# Reading a nanobody interface, one mutation at a time

## The surface under the binder

The patch of target that this binder covers has two characters. Its middle is greasy: strand residues, with isoleucine, valine and phenylalanine among them, lie next to leucines from the neighboring helices. Its rim is charged, with glutamates on one helix and arginines at the edges. A good binder has to satisfy both.

The target is an SDR family NAD(P)-dependent oxidoreductase from Eubacteriales, possibly a single domain of it. The binder is a nanobody, which reaches the target through three loops, CDR1, CDR2 and CDR3. Every structure and outcome here is computed by a prediction model, not measured, and real binding may differ. Residues are numbered sequentially along each chain.

Target sequence: MFPPVHLNEKKLRSKLQEKTILITGASFGIGEKLTYLLADMKIHLILVARTEEKLLTMKREIEKKVAKVSVFQADLRNSEEIKELLKR

Starting binder sequence: QVQLVESGGGLVQPGGSLRLSCAASGSDSIPFEEGWYRQAPGEQRESVASMYFRGSTEYADSVKGRFTISRDNAKNTVALQMNSLKPEDTAVYYCHAEDLEDGRMVNYWGQGTQVTVSS

Predicted structure:
């Protein structure tokens, strides 16, 4: 039996405020859901995924809210594309 | 340290064309985002055209179809071709780049170049 869990949004917001968060697999699944959960926080999201147009769609939607978004297209199964990200 | 230097501004008649150029020094990597912003007197600075790491572009609605952003990787320059210019395009145009450095996103700005479209 699980007790109910109540998210304390104010505490979460205070812990993450002004952080930079890199999210891989950001255009689908858990990465996408996490990205939208964080959109109303004063943070900078770096979204990494294979499809640049999807990332740009997400950027446009999220930046109407609070967070700032930067995007970086990469296929993280491809070692050359990982190296390009890691140059940074 | 990355430095951005714009060139190509000037005075042009309505319907004319200008090509702005932005030379980057201090880095050879393609940034996460680069582009052009503009600011008219009494207005807030607004995005005009953006280019992303893999070459996707975005344009403000007011310039779409008239302006084209492009990049020359060998020269490490980004250009804005402005066609069919209108008086409302009059502004200071700024080159912009955003990249990841040492785990932080950093924004770089040029000093601006004036574009005046005479009525």
């Amino acid at each position: 039996m699980f007790p109910p869990v109540h998210l304390n949004e104010k505490k979460l917001r205070s812990k993450l405020q002004e952080k930079t968060i890199l999210i891989t697999g950001a255009s689908f699944g858990i990465g996408e859901k996490l990205t939208y959960l964080l959109a109303d926080m004063k943070i900078h999201l770096i979204l990494v995924a294979r499809t640049e147009e999807k990332l740009l769609t997400m950027k446009r939607e999220i930046e109407k809210k609070v967070a700032k978004v930067s995007v970086f297209q990469a296929d993280l199964r491809n070692s050359e594309e990982i190296k390009e990200l890691l140059k940074r | 340290q990355v430095q951005l230097v714009e060139s190509g501004g000037g005075l042009v008649q309505p319907g004319g064309s200008l090509r702005l150029s932005c030379a980057a020094s201090g880095s050879d990597s393609i940034p996460f985002e680069e582009g052009w912003y503009r600011q008219a007197p009494g207005e807030q600075r607004e995005s005009v055209a953006s280019m992303y790491f893999r070459g996707s572009t975005e344009y403000a609605d007011s310039v779409k179809g008239r302006f084209t952003i492009s990049r020359d990787n060998a020269k490490n320059t980004v250009a804005l071709q402005m066609n069919s210019l209108k008086p409302e395009d009059t502004a200071v145009y700024y080159c912009h780049a955003e990249d990841l450095e040492d785990g932080r996103m950093v924004n770089y700005w040029g000093q601006g170049t004036q574009v005046t479209v005479s009525s």

In the starting model, CDR2 lies along the helix that carries the target's Glu52, while CDR3 reaches the strands and the target's Arg88. Each variant below is compared with the parent, the best design so far.

## Glu52 and the strands

The first variant carries two mutations, R54K in CDR2 and M105V in CDR3. The binder's Arg54 hydrogen-bonds to the target's Glu52 through its backbone, while its side chain hydrogen-bonds to Gln73 and forms a salt bridge with Glu81. Met105 packs on the target's His44 and Ile46. The variant is predicted to bind better than the starting design, so it becomes the parent. Lys54 keeps the backbone bond and the packing on Gln73 but loses the salt bridge, and Val105 packs where Met105 did. Nearby, the binder's Phe53 gains a backbone hydrogen bond to Glu52, while Ser56 loses its bond to Glu53. These contacts don't explain the gain, and neither mutation can claim it alone.

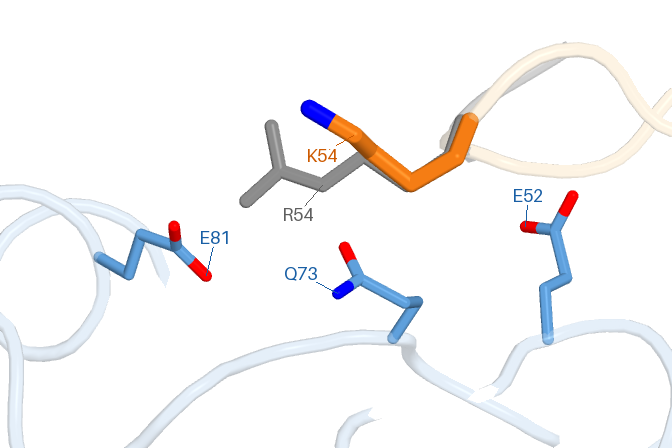
Close-up of R54K, with the old side chain in gray, the new one in orange and the target's Glu52, Gln73 and Glu81 in blue. Only one of the repeated predictions is pictured each time, with dashes for its possible hydrogen bonds; the text goes by what most predictions agree on, which may be fewer bonds.

Next come F32V in CDR1 and K54T in CDR2. In the parent, the binder's Phe32 packs on the target's Ile46, Phe72 and Arg88, and Lys54 holds Glu52 and Gln73 as just described. This variant is computed to be highly unfavorable, and the parent stays. The model finds no reliable placement for it, so there are no new contacts to read. One plausible factor is that threonine gives up lysine's positive charge beside an acidic stretch of the target, but the pair cannot be separated.

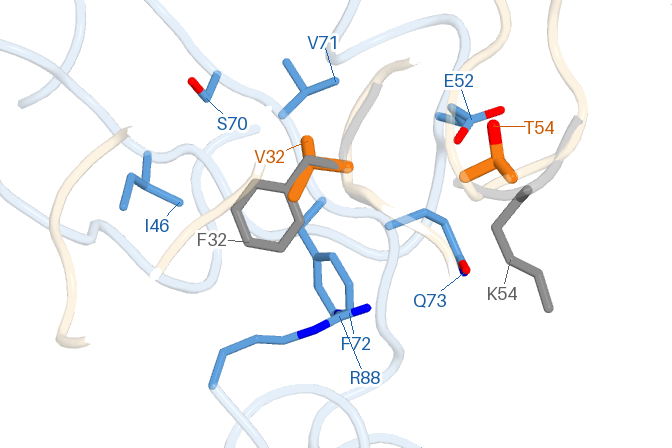
Close-up of F32V and K54T, laid onto the earlier design's pose, with the target's Ile46, Glu52, Phe72, Gln73 and Arg88 among the residues drawn.

## Arg88 and the turn of CDR2

Now a single mutation in CDR3, D99N. The binder's Asp99 forms a salt bridge with the target's Arg88, and asparagine is nearly the same size but uncharged. Does the charge matter? In silico, the variant underperforms the parent by a wide margin and is dropped. The predicted complex loses its definition altogether. Since shape barely changes, the likely reason is the missing negative charge opposite Arg88.

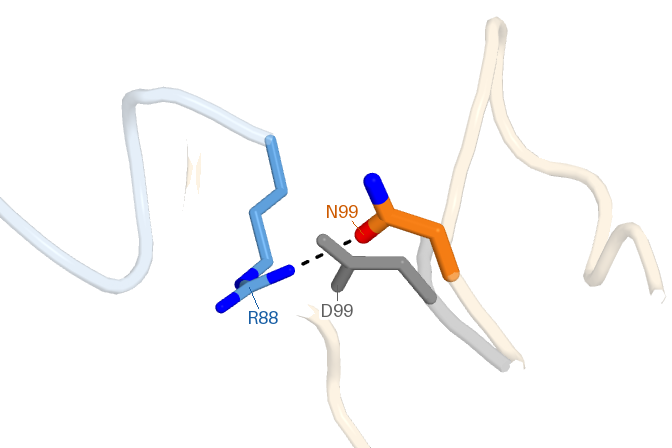
Close-up of D99N, with the target's Arg88.

Another single mutation, G55F, falls at the turn of CDR2. The binder's Gly55 has no side chain and only grazes the target's Glu52. The variant is predicted to bind far worse, so the parent remains. No trustworthy pose comes back. Phenylalanine is bulky, and it probably doesn't fit where the loop runs so close to the helix.

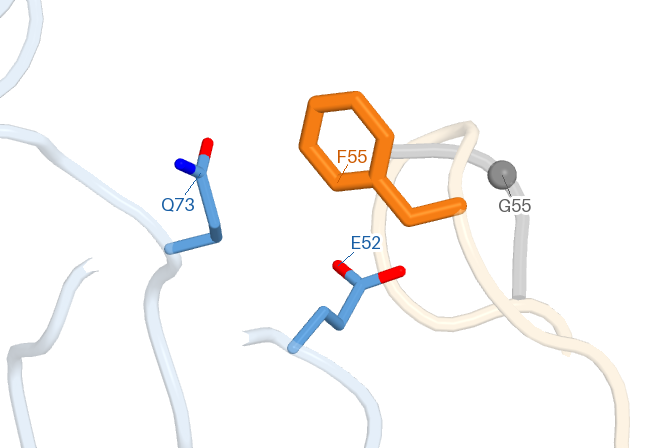
Close-up of G55F, laid onto the earlier design's pose, with the target's Glu52 and Gln73.

The next variant pairs D99M with G103S, both in CDR3. Asp99 has its salt bridge with the target's Arg88; Gly103 makes only slight contact with Thr20. The pair is computed to be strongly unfavorable and is not carried forward. Again the binder has no settled position in the model. Methionine, like asparagine, cannot answer Arg88's charge, which may be reason enough, though the share of G103S remains unknown.

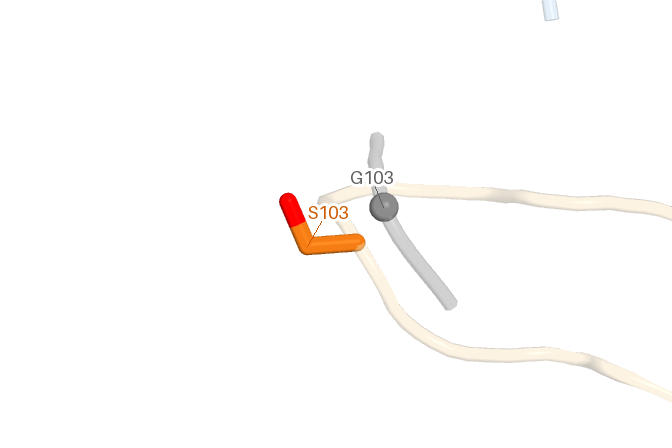
Close-up of G103S, where no target residue is close enough to be drawn.

## Charges across the three loops

Four mutations arrive together: F32V and E33D in CDR1, K54H and E58Q in CDR2. Phe32 packs on the target's Ile46, Phe72 and Arg88, Glu33 brushes Lys59, Lys54 bonds to Glu52 through its backbone and packs on Gln73, and Glu58 forms a salt bridge with Arg60. The variant falls far short of the parent in silico, which therefore stands. Its interface cannot be modelled with confidence. Glutamine's lack of charge would cost the salt bridge with Arg60, a likely contributor, but four changes at once leave the cause open.

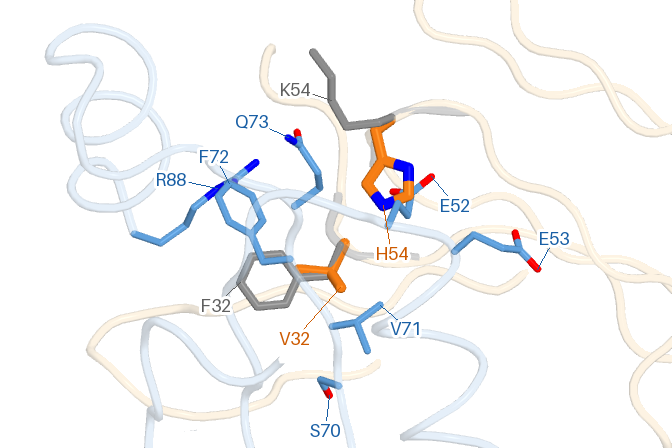
Close-up of F32V and K54H, laid onto the earlier design's pose, with the target's Glu52, Glu53, Phe72, Gln73 and Arg88 among the residues drawn.

Another group of four follows: F53L in CDR2, with D99K, E101N and D102N in CDR3. The binder's Phe53 packs on the target's Phe72 and Glu84 and bonds to Glu52 through its backbone. Asp99 pairs with Arg88, Asp102 touches Arg88 lightly, and Glu101 has no lasting contact. This variant is predicted to bind much worse, and the parent is kept. The model cannot place it reliably. D99K is a natural suspect, since it sets a positive charge against the positive Arg88, but the other three may contribute.

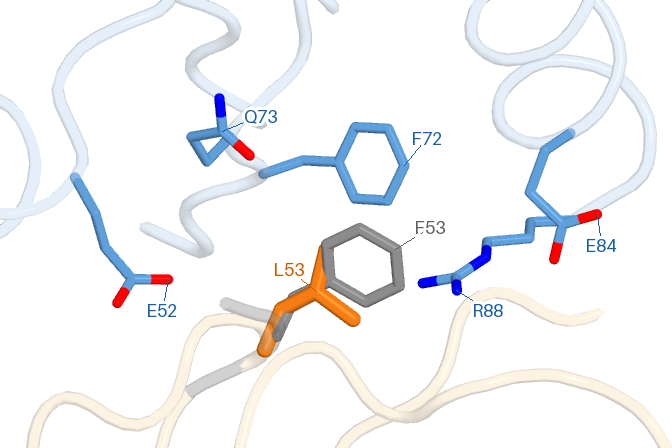
Close-up of F53L, with the target's Glu52, Phe72, Gln73, Glu84 and Arg88.

Then two CDR3 mutations, D99T and V105H. Asp99 still has its salt bridge with the target's Arg88, and Val105 packs on His44 and Ile46. The variant is computed to be very unfavorable, leaving the parent in place. No dependable contacts survive to be described. Threonine is polar but uncharged, so the loss of the pairing with Arg88 could account for the result; what histidine does at 105 is hidden behind it.

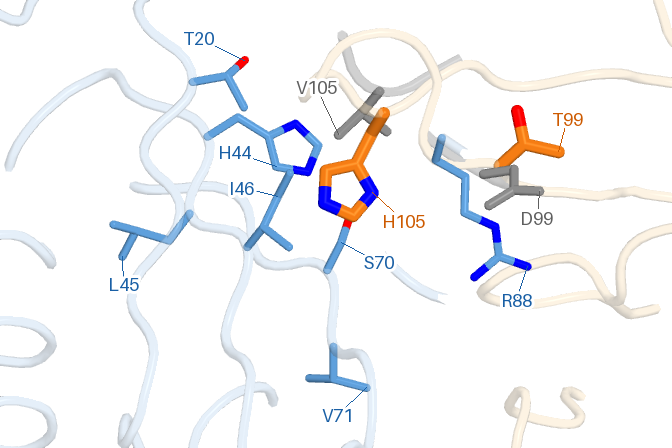
Close-up of V105H and D99T, laid onto the earlier design's pose, with the target's His44, Ile46, Val71 and Arg88 among the residues drawn.

## Phe72 and the leucines

This variant combines F32A and E34T in CDR1, F53R in CDR2 and G103L in CDR3. Phe32 packs on the target's Ile46, Phe72 and Arg88; Glu34 has no steady contact; Phe53 packs on Phe72 and Glu84; Gly103 just reaches Thr20. Two aromatic side chains leave at once. The variant outperforms the parent in silico and replaces it. Ala32 and Thr34 make no steady contact, but Arg53 forms a salt bridge with Glu84, hydrogen-bonds to Gln73 and keeps the backbone bond to Glu52. Leu103 packs on Leu22 and Leu86. The new charge pairing and greasy contact probably help, though the four mutations share the credit.

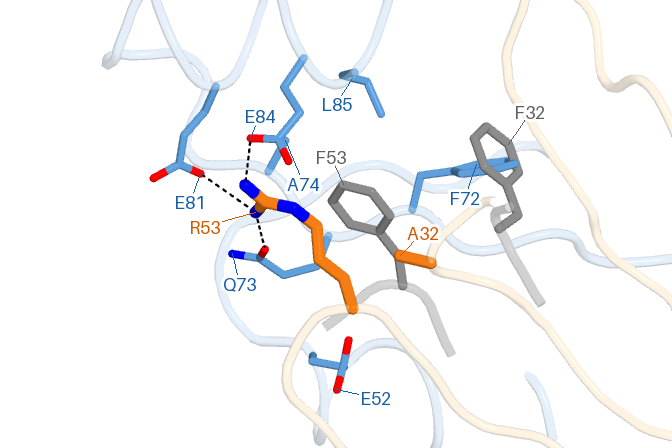
Close-up of F53R and F32A, with the target's Glu52, Phe72, Gln73, Glu81 and Glu84 among the residues drawn.

From this new parent come two prolines in CDR2, R53P and S56P. Arg53 has the contacts just listed, and Ser56 hydrogen-bonds to the target's Glu52 through both backbone and side chain. The variant is predicted to bind far worse and goes no further. Its pose dissolves in the model. Proline is rigid and has no backbone N–H, so it may spoil the backbone bonds to Glu52 that both positions make; which proline does more harm is unclear.

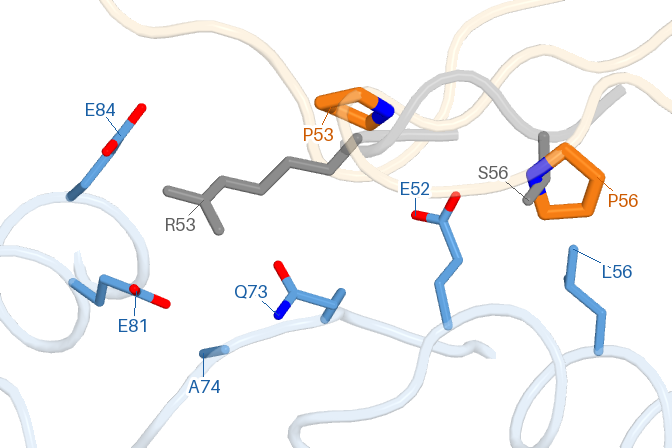
Close-up of S56P and R53P, laid onto the earlier design's pose, with the target's Glu52, Gln73, Glu81 and Glu84 among the residues drawn.

## Strand packing and the CDR1 rim

One mutation, V105M, now tests CDR3 against the strands. In the parent, Val105 packs on the target's His44, Ile46 and Phe72. The variant is computed to be neutral, about level with the parent, which is retained. Met105 packs on the same three residues and adds Ser70. Both side chains are greasy, and this surface seems to accept either.

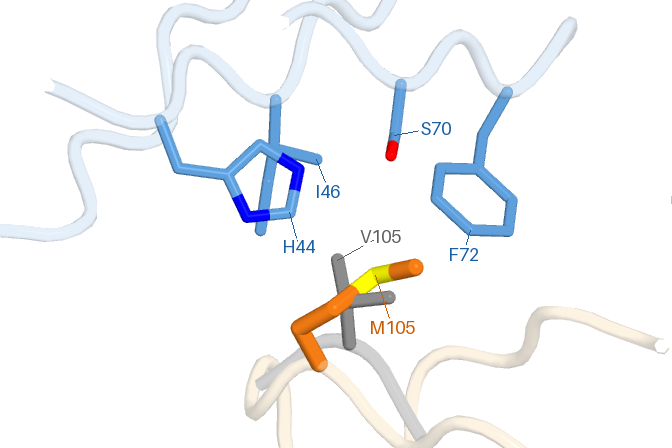
Close-up of V105M, with the target's His44, Ile46, Ser70 and Phe72.

S29Y changes CDR1 at a serine with no steady contact to the target. A large aromatic ring here might find something to hold. The variant is predicted to bind worse than the parent and is set aside. Tyr29 merely skims the target's Glu84, while the binder's Arg53 gains packing on Gln73. The contacts show that the ring earns little, but not why the result declines.

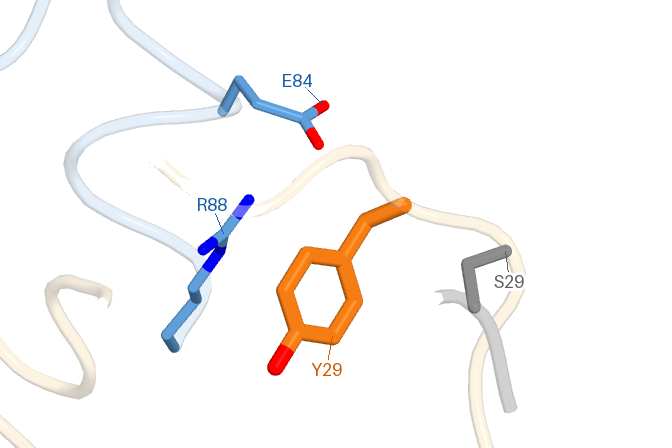
Close-up of S29Y, with the old binder laid onto the new pose and the target's Glu84 and Arg88.

The next variant joins E33Y in CDR1 with Y52F, K54N and E58R in CDR2. Glu33 packs on the target's Phe72; Tyr52 packs on Glu52, Leu56 and Val71; Lys54 bonds to Glu52 through its backbone and packs on Glu52 and Gln73; Glu58 pairs with Arg60. It underperforms the parent heavily in silico, so nothing is carried forward. The model offers no clear interface. E58R would place two positive charges face to face, a probable penalty, but the blame cannot be divided among the four.

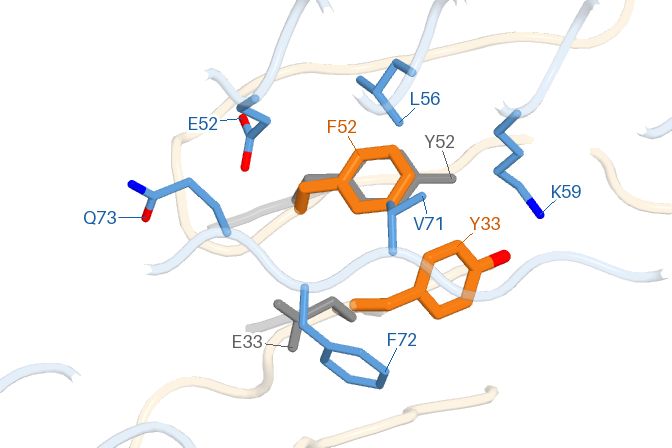
Close-up of Y52F and E33Y, laid onto the earlier design's pose, with the target's Glu52, Leu56, Val71 and Phe72 among the residues drawn.

## Ser70, Leu56 and Val71

E98L is a single mutation in CDR3. The binder's Glu98 hydrogen-bonds to the target's Ser70, and leucine cannot replace that bond. The variant is computed to be favorable and becomes the parent. Leu98 packs on Ser70 instead. Around it, Arg53 gains packing on Phe72 and Leu103 on Leu85, while Val105 loses Phe72. A likely reason is that Ser70 offers no charge to balance a glutamate, so a greasy side chain suits the spot better.

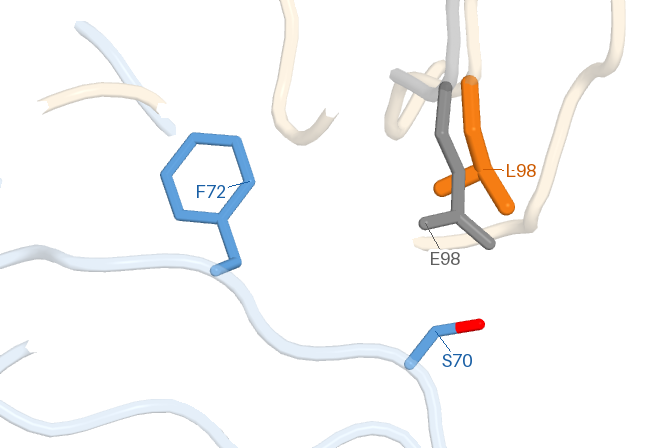
Close-up of E98L, with the target's Ser70 and Phe72.

Y52I tests CDR2 alone. Tyr52 packs on the target's Glu52, Leu56 and Val71, and isoleucine is also greasy, but smaller and without a ring. The variant is predicted to bind far worse, and the parent holds. No convincing pose remains. Isoleucine probably covers too little of the surface that the broad aromatic ring fills.

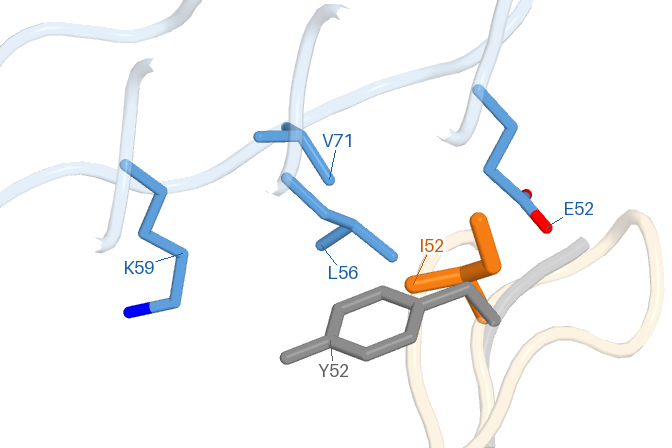
Close-up of Y52I, laid onto the earlier design's pose, with the target's Glu52, Leu56, Lys59 and Val71.

Y52L then appears together with D99G in CDR3. Tyr52 has the same packing as before, and Asp99 its salt bridge with the target's Arg88. The pair is computed to be severely unfavorable and is discarded. The model loses track of the interface. Leucine lacks the ring and glycine lacks the charge; either loss could be enough.

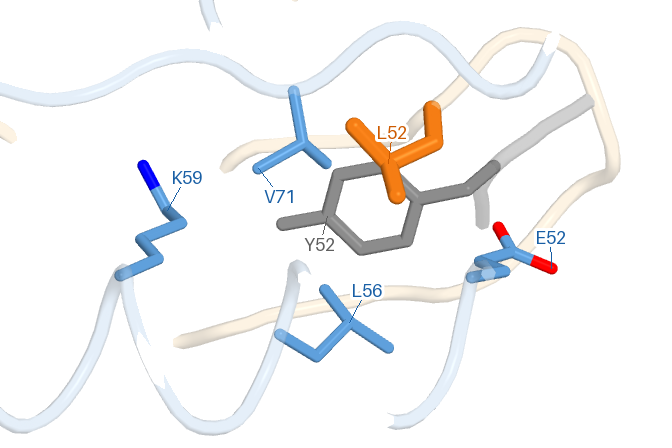
Close-up of Y52L, with the target's Glu52, Leu56, Lys59 and Val71.

Another variant brings I30L and A32P in CDR1, R53K in CDR2 and E101Q in CDR3. Ile30 bonds to the target's Arg88 through its backbone, and Ala32 packs on Phe72. Arg53 packs on Phe72 and Gln73, bonds to Gln73's backbone with its side chain and to Glu52 with its own backbone, and sits near the like-charged Arg88. Glu101 lightly touches Arg88. The variant trails far behind the parent in silico and is rejected. It has no stable modelled pose. Proline's stiffness in CDR1 may be involved, but the contacts cannot single out a cause.

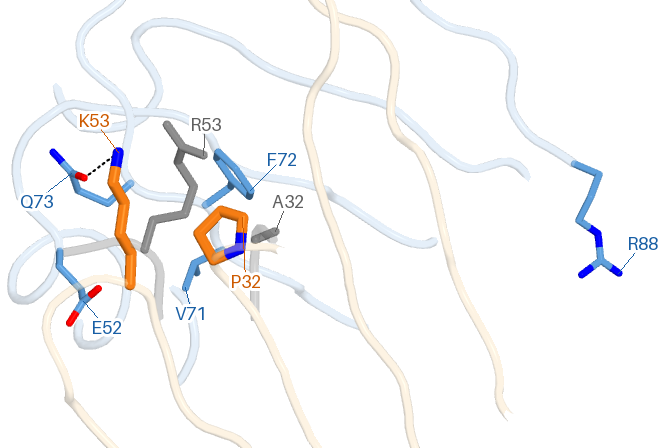
Close-up of R53K and A32P, with the target's Glu52, Val71, Phe72, Gln73 and Arg88.

The best design is therefore the parent that E98L produced. It is predicted to bind far better than the starting design, and it carries F32A, E34T, F53R, R54K, E98L, G103L and M105V.

Final binder sequence: QVQLVESGGGLVQPGGSLRLSCAASGSDSIPAETGWYRQAPGEQRESVASMYRKGSTEYADSVKGRFTISRDNAKNTVALQMNSLKPEDTAVYYCHALDLEDLRVVNYWGQGTQVTVSS

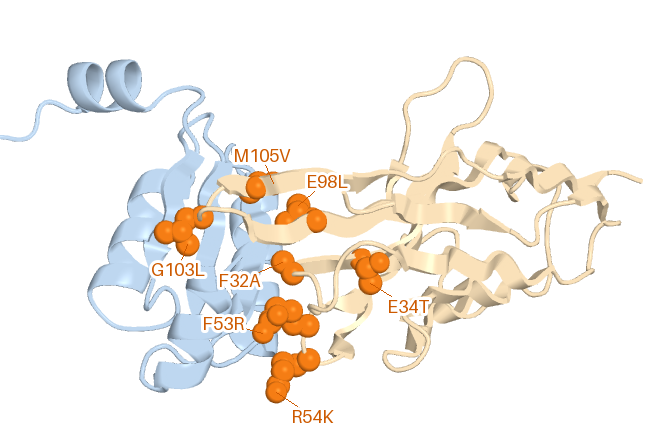
The whole final complex, with the target in pale blue, the binder in pale orange and the side chains that differ from the start as orange spheres.

## What this target wants from a binder

The predictions favor, above all, an acid at binder position 99 to pair with the target's Arg88. Losing it in D99N alone is costly, and every other replacement there sits in a failing variant. They also favor tyrosine at 52, against Leu56 and Val71: isoleucine fails alone, leucine and phenylalanine only in company.

Along the target's Glu52, the predictions favor a CDR2 that stays close, with small Gly55 at its turn and Ser56 beside it. Lysine at 54 and arginine at 53 belong to improved designs, though each arrived with other mutations. Glutamate at 58 suits Arg60 by charge, but its replacements were never tested alone.

Against the strands and leucines, greasy CDR3 side chains look best: leucine at 98, on its own evidence; leucine at 103, with shared credit; and valine or methionine at 105. In CDR1, alanine at 32 is acceptable in the final setting.

What the predictions advise against is bulk at 55, tyrosine at 29 and the loss of Asp99's charge. Prolines at 32, 53 and 56 also look risky, though none was tried alone.